# Antibody Fv design against a lamin tail domain-containing protein

The target was a lamin tail domain-containing protein from Candidatus Bathyarchaeota archaeon.

Target sequence: MTMNSYRINNPTNVTLNLMNPGSVAVALIAYHVKDSSGDQYANGNWSGPSIAPGAAISINIVIDGTAFTFHAGMYYTVEIVTLHRYFTFTIP

Starting Fv, numbered sequentially along each chain: VH: QVQLQQWGAGLLKPSETLSLTCGVYGESINRHHWSWVRQPPGKRLEWIGEISLFGTTFYHPSLKSRVTISLDMSKNQFSLNLTSVTAADTAVYFCAREFPGNYYPPDPWGQGTLVTVSS VL: DIQMTQSPSFVSASVGDRVTITCRASQGNVQGVAWYQQKPGKAPKLVIYAADKLQSGVPSRFSGSGSGTEFTLTISSLQPEDFATYYCQHHYNTLSFGQGTKLEIK

Predicted structure:
């Protein structure tokens, strides 16, 4: 799975454009976010979409803003969790 | 160059808990994923499980009820616990580095630890 | 999950020989097959990743190929240090290893 692009919509919402280059559909079930200080946010109860083979989708990573917020020019690490694997992306 | 060194007790009695630690040298543990693999004498390599830099774990289904992999960020180490051991758990145990989100295989590996479970 | 089956299980060969080892996946379109070399008492050493890419520091006599369900490791001219056990590996749901191919001197 690859991240084609991202957009910070506001301090608690980021859109990721993800692409499934594989041959099997991938169901997304959770996401975790960490800022450069190591503070974390987790959504382990996320009812995420499925990405068909060769398809791209946009997802919204929403946090509660308690530990940290999204700001342009700052670094964040996002983990997308599936049933069998996890994938990690950086912002920017 | 990153190096992995592992340690822990190599001789156990049945029902004890196997506990191994892997130290990571040359890079921060929070940049990669980490795995444990074992090899019973004369048999193939068997993946035990892995842990992400976020602490998310995936374990082999046959071991899931007995295995725990943990990170220790302050010591730059990760660990393996396997409970209720039997003679079938006798193997050489290896730690290894994994890369997130691509098909780069585990590399490098630790030196290996022989764990013998007495009968 | 995907099973990896290696053939042959055992090769007896001489220095200078060309050797090919095959790994077959139980399902099509396996992504990212790797090959490891393991000598007795040592950790596995990565030789090939992503089916056909040579790991840094590995001699150019090693090569990998394949796609879909069938993958090969080739050693174009065996050297004394190449006698070892070779494993194929992939990552689908789990990290899966082939049963190994022992390469011995004839």
């Amino acid at each position: 799975m690859t991240m084609n692009s991202y957009r910070i919509n506001n301090p608690t919402n980021v859109t990721l454009n993800l692409m499934n280059p594989g041959s099997v559909a991938v169901a997304l079930i959770a996401y975790h976010v960490k800022d450069s200080s190591g503070d974390q946010y987790a959504n382990g109860n996320w009812s995420g979409p499925s990405i068909a083979p060769g398809a791209a989708i946009s997802i919204n990573i929403v946090i509660d803003g308690t530990a940290f917020t999204f700001h342009a020019g700052m670094y964040y690490t996002v983990e997308i969790v599936t049933l069998h694997r996890y994938f990690t992306f950086t912002i920017p | 160059q990153v190096q992995l060194q592992q340690w822990g007790a190599g001789l156990l009695k049945p029902s004890e808990t196997l506990s191994l630690t892997c130290g990571v040298y040359g890079e921060s543990i929070n940049r990669h994923h980490w795995s444990w693999v074992r090899q019973p004498p004369g048999k193939r390599l068997e993946w035990i499980g892995e842990i992400s830099l976020f602490g998310t774990t995936f374990y082999h289904p046959s071991l899931k009820s007995r295995v725990t992999i943990s990170l220790d960020m302050s010591k730059n180490q990760f660990s393996l616990n396997l409970t209720s051991v039997t003679a079938a758990d006798t193997a050489v145990y290896f730690c290894a580095r994994e890369f997130p989100g691509n098909y780069y295989p585990p590399d490098p590996w630790g030196q290996g630890t022989l764990v013998t479970v007495s009968s | 999950d995907i099973q990896m089956t290696q053939s042959p299980s055992f090769v007896s060969a001489s220095v200078g020989d060309r050797v090919t080892i095959t790994c077959r996946a139980s399902q099509g379109n396996v992504q990212g097959v790797a090959w490891y070399q393991q000598k007795p008492g040592k950790a596995p050493k990565l030789v090939i990743y992503a089916a056909d890419k040579l790991q840094s520091g590995v001699p150019s006599r090693f090569s990998g190929s394949g796609s879909g369900t069938e993958f090969t490791l080739t050693i174009s001219s065996l050297q004394p240090e190449d006698f070892a056990t070779y494993y194929c590996q992939h990552h689908y749901n789990t990290l899966s290893f082939g049963q190994g191919t022992k390469l011995e001197i004839k």

Every structure and binding effect described here was predicted by computation, not measured.

## Heavy-chain CDR-H2 and its neighbors

The first candidate put alanine in place of heavy-chain Leu53 and serine in place of Phe54, and was computed to be strongly unfavorable against the starting design. The backbone of Leu53 had hydrogen-bonded to target Lys34, while Phe54 had rested against target His32, Val33, Lys34, Gln40, Thr77 and Glu79. No reliable pose emerged, perhaps because serine could not cover that broad patch.

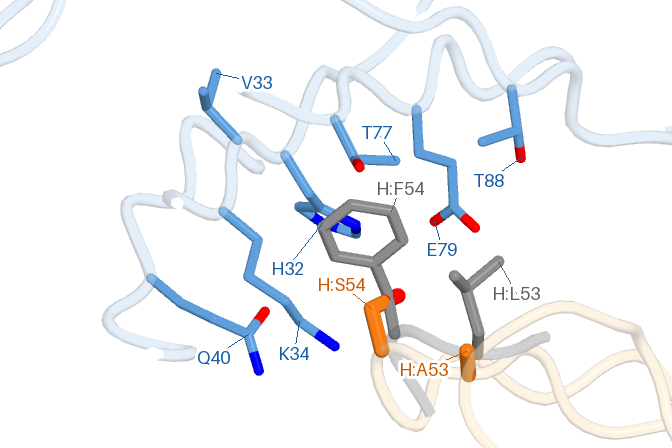
Heavy-chain Ala53 and Ser54 overlaid on the earlier pose near target Lys34, Gln40 and Glu79, with old side chains gray, new ones orange and target residues blue. Only one of the repeated predictions is pictured each time, with dashes for its possible hydrogen bonds; the text counts only contacts that most of the models share.

Proline in place of heavy-chain Phe58 was computed to be highly unfavorable. The phenyl ring had lain along target Leu83, His84, Arg85 and Tyr86. Proline has little reach and constrains the backbone, either of which could explain why the predicted pose became uncertain.

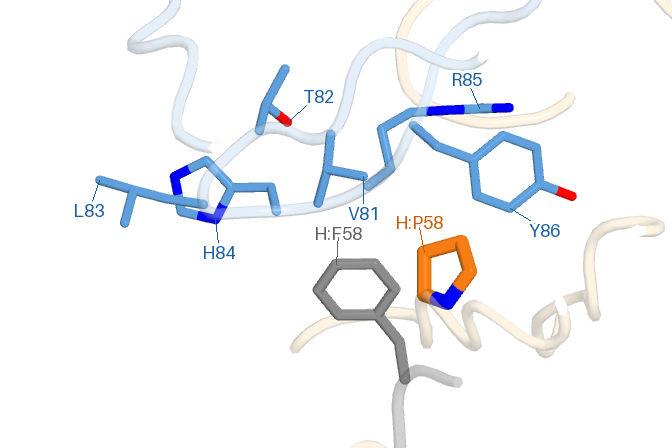
Proline in place of heavy-chain Phe58, beside target Leu83 to Tyr86.

Methionine in place of heavy-chain Phe54, with arginine in place of light-chain Asn93, gave a strongly unfavorable computed result. Asn93 had touched target His84. Methionine is hydrophobic but lacks a flat face, and arginine added charge near a basic part of the target. With no dependable pose, neither could be singled out.

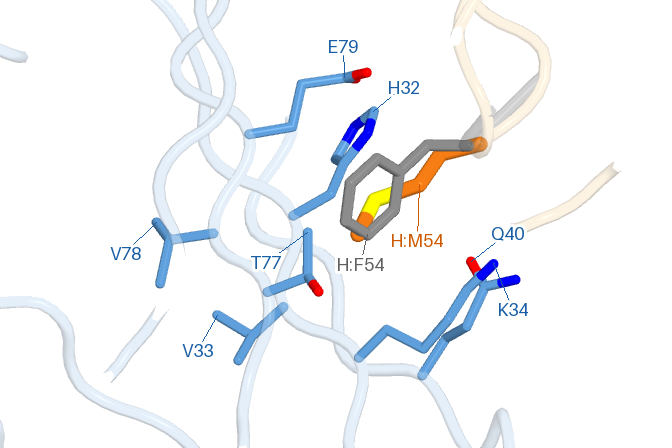
Methionine in place of heavy-chain Phe54, near target His32, Lys34 and Glu79.

Valine in place of heavy-chain Ser52 was computed to be very unfavorable. Serine had hydrogen-bonded to target Glu79 and nestled against target Tyr86, with a backbone-mediated bond there too. Valine has no hydroxyl to offer the carboxylate, a likely reason no clear pose was found.

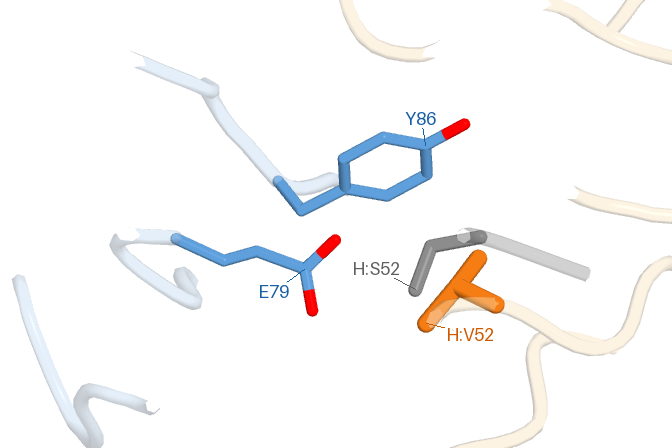
Valine in place of heavy-chain Ser52, with target Glu79 and Tyr86.

The next candidate carried glutamine in place of heavy-chain Ile51 and glycine in place of Phe54, and was computed to be strongly unfavorable. Ile51 had only grazed target Tyr86. The pose was unresolved, and losing the whole ring at 54 seemed the likelier cause, though the substitutions were not separated.

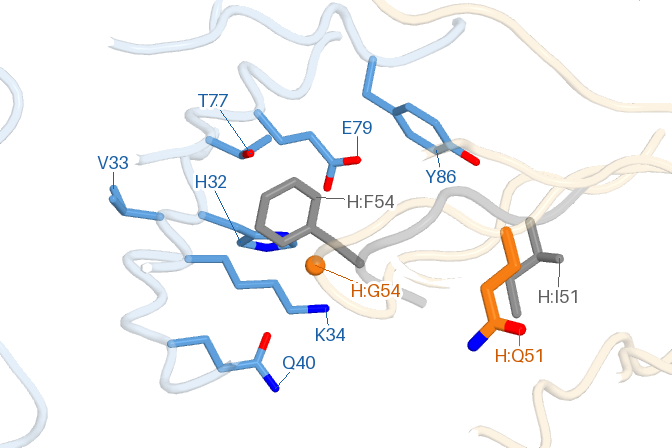
Heavy-chain Gln51 and Gly54, with target Lys34, Glu79 and Tyr86.

Histidine in place of heavy-chain Phe58 was computed to be unfavorable, though less so than proline. It too left the pose in doubt. A smaller, more polar ring probably made a poorer cover for target Leu83 to Tyr86.

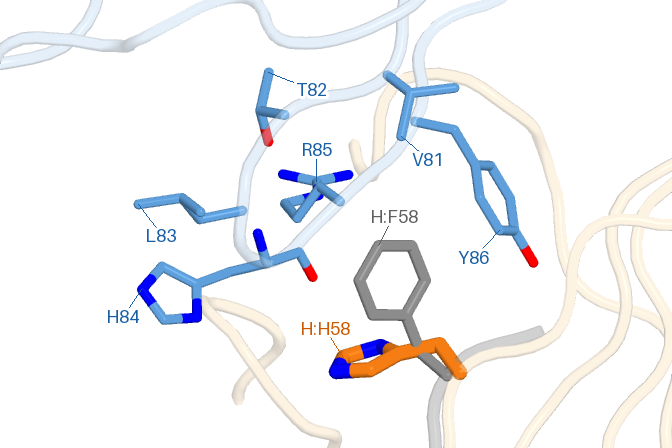
Histidine in place of heavy-chain Phe58, overlaid on the earlier pose beside target Leu83 to Tyr86.

With aspartate in place of heavy-chain Ser52 and tryptophan in place of Phe54, the computed effect was highly unfavorable. No trustworthy pose remained. Aspartate would have faced the like charge of target Glu79, and tryptophan may have been too bulky for the phenylalanine's site.

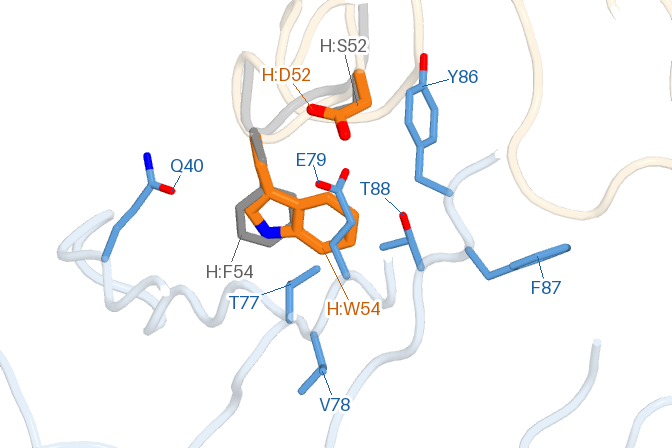
Heavy-chain Asp52 and Trp54 overlaid on the earlier pose, near target Gln40, Glu79 and Tyr86.

Tyrosine in place of heavy-chain Phe54 was computed to be strongly unfavorable on its own. One added hydroxyl was enough to leave the pose undetermined, suggesting that the site around target Val33, Thr77 and Glu79 had no room or suitable partner for it.

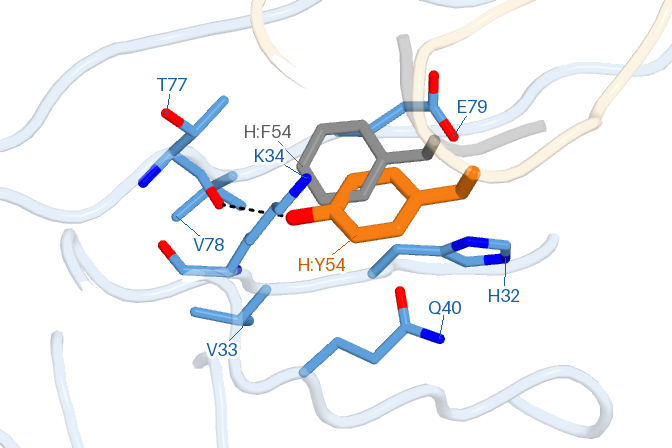
Tyrosine in place of heavy-chain Phe54, among target Val33, Lys34, Thr77 and Glu79.

## Around target Arg85 to Thr90

Asparagine in place of heavy-chain His33, in CDR-H1, was computed to be strongly favorable, and this candidate became the incumbent. Like histidine, asparagine leaned on target Tyr86 and hydrogen-bonded to Thr88, while light-chain Tyr92 gained contact with target Pro21. The compact amide may have let the Fv settle better, but the contacts did not explain so large a gain.

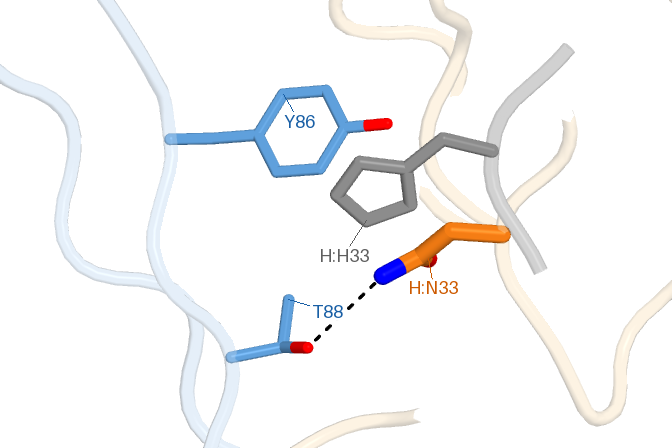
Asparagine in place of heavy-chain His33, with target Tyr86 and Thr88.

Isoleucine in place of heavy-chain Phe58, together with arginine in place of heavy-chain Asn102, was computed to be unfavorable. Isoleucine kept target Arg85 and Tyr86 but lost Val81, Leu83 and His84. Arg102 put positive charge close to target Arg85, which asparagine had only brushed. The pose moved, and despite new hydrogen bonds elsewhere, heavy-chain Glu50 lost its salt bridge to that arginine. Either substitution could have been responsible.

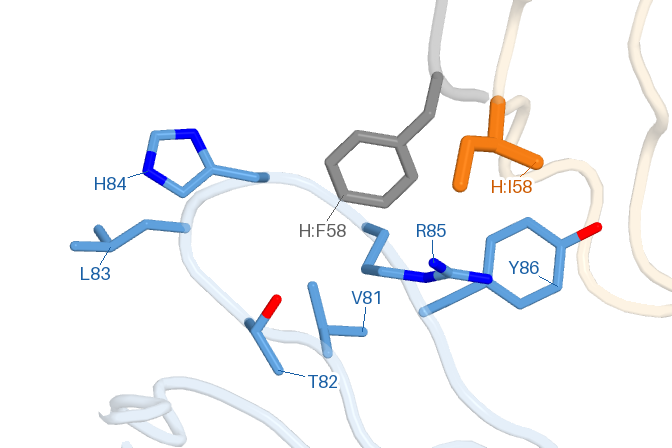
Isoleucine in place of heavy-chain Phe58, beside target Val81 to Tyr86.

Glutamate in place of heavy-chain Pro100 and phenylalanine in place of light-chain Tyr92 were together computed to be favorable, and both entered the incumbent. Proline had touched target Thr88, whereas glutamate reached Phe89 and hydrogen-bonded to Thr90. Phe92 gave up a hydrogen bond to the target Met1 backbone and contact with Thr2, but stayed on Met1 and Pro21 and added Gly22. Heavy-chain Glu98 also gained a salt bridge to target Arg85. The credit could not be divided.

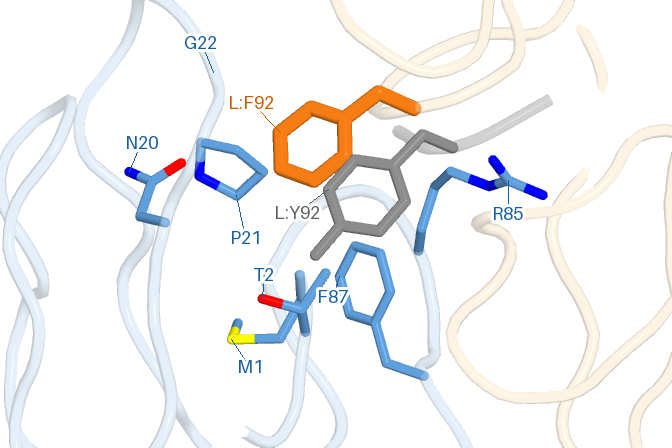
Phenylalanine in place of light-chain Tyr92, near target Met1, Pro21, Gly22 and Arg85.

Glycine in place of heavy-chain Ser52 was computed to be very unfavorable, and gave no reliable pose. Since a smaller residue fared as poorly as valine had, the missing hydroxyl for target Glu79 was a better common explanation than crowding.

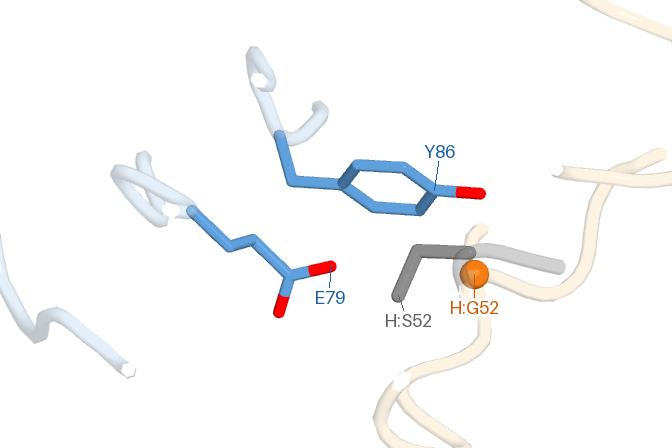
Glycine in place of heavy-chain Ser52, with target Glu79 and Tyr86.

## The rim and center of the interface

Glutamine in place of heavy-chain Leu53, paired with leucine in place of light-chain Asn93, was computed to be favorable and became the incumbent. Position 53 left target Thr77 and Thr88, and traded its backbone bond to Lys34 for a side-chain hydrogen bond and packing against that lysine. Heavy-chain Asn30 gained a backbone-mediated bond to the same residue. Leu93 met target Val26, where asparagine had only skimmed Val24, Arg85 and Phe87. Both pairings made chemical sense, but neither was tested alone.

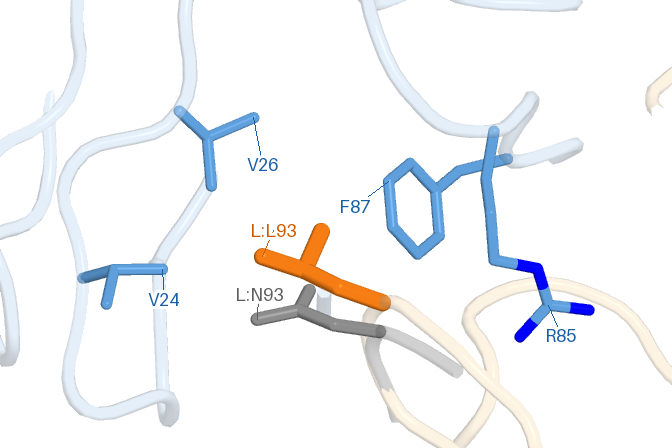
Leucine in place of light-chain Asn93, near target Val24, Val26, Arg85 and Phe87.

Glutamine in place of heavy-chain Phe58 had an unfavorable computed effect. Like isoleucine, it reached only target Arg85 and Tyr86, leaving Val81, Leu83 and His84 behind, and heavy-chain Glu98 lost its hydrogen bond to Tyr86. A broad nonpolar ring appeared necessary to span this stretch.

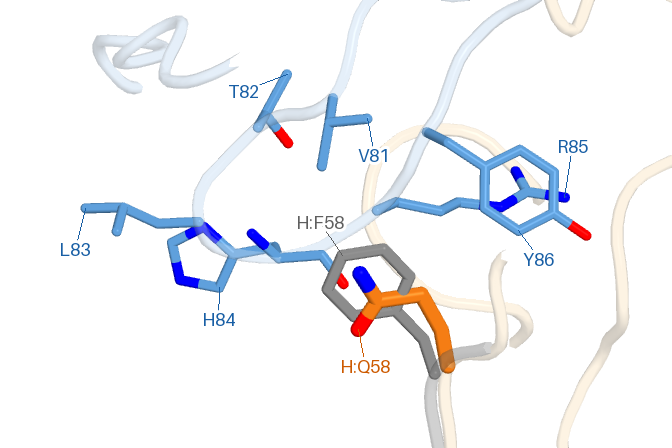
Glutamine in place of heavy-chain Phe58, beside target Val81 to Tyr86.

Serine in place of heavy-chain Asn33 was computed to be strongly unfavorable. It still touched target Tyr86 but made no hydrogen bond to Thr88, probably being too short. Heavy-chain Glu98 lost its bond to target Tyr86, and Glu100 its hold on target Phe89 and the Thr90 backbone, so position 33 seemed to support CDR-H3 as well.

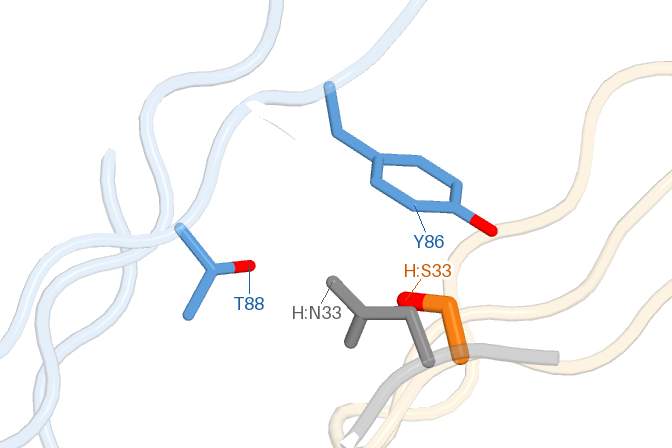
Serine in place of heavy-chain Asn33, with target Tyr86 and Thr88.

Methionine in place of heavy-chain Glu100 and tryptophan in place of light-chain Phe92 were computed to be roughly neutral, and the incumbent stayed. Methionine lost the hydrogen bonds to target Thr90 and hardly met the surface. Tryptophan kept the ring contacts with target Met1, Asn20, Pro21, Gly22 and Phe87, dropping Val26. The contacts did not explain why these losses cost so little.

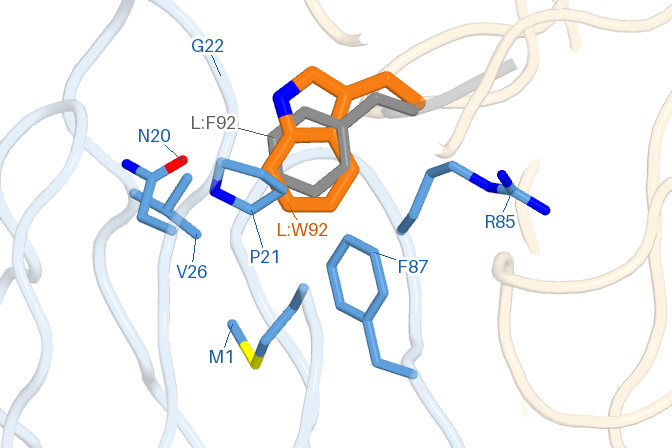
Tryptophan in place of light-chain Phe92, among target Met1, Pro21, Val26 and Phe87.

Leucine in place of light-chain Gln31, with isoleucine in place of light-chain Leu95, made little computed difference and was not kept. Leu31 lay against target Pro21 as glutamine had, and Ile95 pressed more closely on target Arg85. Neither added a polar bond.

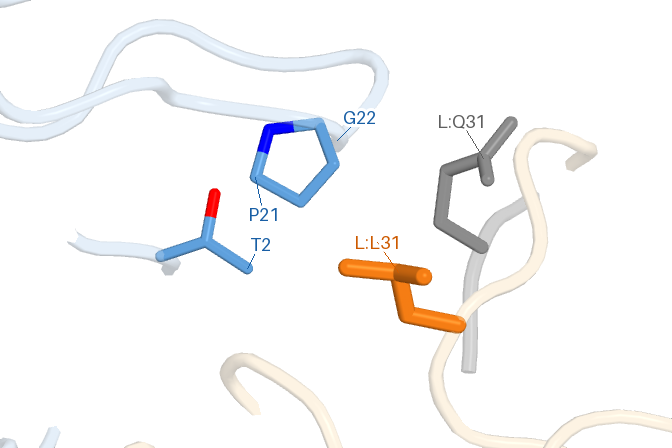
Leucine in place of light-chain Gln31, near target Thr2, Pro21 and Gly22.

Methionine in place of heavy-chain Glu50 and leucine in place of Phe54 were computed to be highly unfavorable, with no convincing pose. Methionine could not reproduce the salt bridge to target Arg85, and leucine lacked the flat ring that had spanned target His32 to Lys34. Either loss might have sufficed.

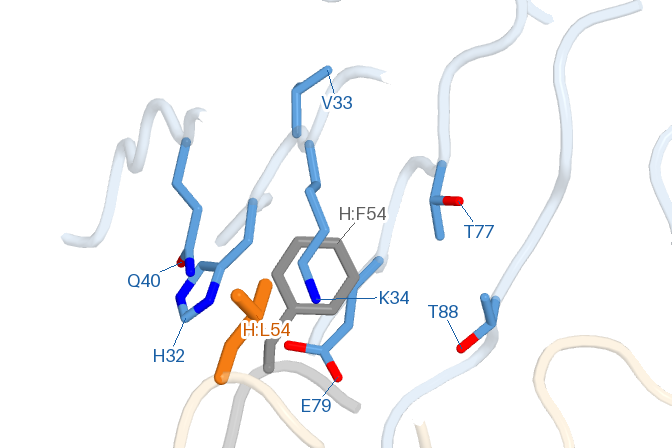
Leucine in place of heavy-chain Phe54, near target His32, Lys34, Gln40 and Glu79.

## The resulting design

The best design carried heavy-chain Asn33, Gln53 and Glu100 with light-chain Phe92 and Leu93. It was computed to be far more favorable than the start, with a confidently modelled interface.

Its sequence: VH: QVQLQQWGAGLLKPSETLSLTCGVYGESINRHNWSWVRQPPGKRLEWIGEISQFGTTFYHPSLKSRVTISLDMSKNQFSLNLTSVTAADTAVYFCAREFEGNYYPPDPWGQGTLVTVSS VL: DIQMTQSPSFVSASVGDRVTITCRASQGNVQGVAWYQQKPGKAPKLVIYAADKLQSGVPSRFSGSGSGTEFTLTISSLQPEDFATYYCQHHFLTLSFGQGTKLEIK

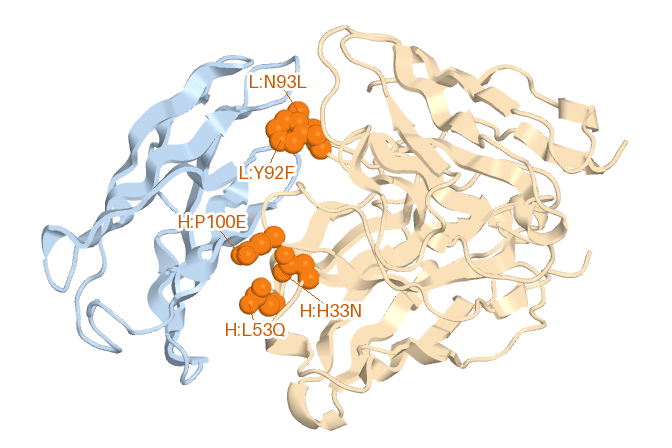
The whole complex, with the target pale blue, the binder pale orange and side chains differing from the start as orange spheres.

## What the target wanted from a binder

The predictions favored phenylalanine at heavy-chain 54, against target His32 to Lys34, Gln40, Thr77 and Glu79, and at heavy-chain 58, across target Val81 and Leu83 to Tyr86. Every candidate replacing either ring fared worse, even with another aromatic. They also favored serine at heavy-chain 52 for target Glu79, and asparagine at heavy-chain 33 for target Tyr86 and Thr88. Heavy-chain Glu50 and Glu98 supplied negative charge for target Arg85, though neither was tested alone.

The rim was more forgiving. Paired substitutions supported a polar amide at heavy-chain 53 for target Lys34, leucine at light-chain 93 for target Val26, and an aromatic ring at light-chain 92 near target Pro21. Heavy-chain Glu100 bonded to target Thr90 but appeared replaceable.

The predictions argued against removing the hydroxyl at heavy-chain 52 or shortening heavy-chain 33 to serine and, less directly, against placing an acid beside target Glu79 or a base beside target Arg85.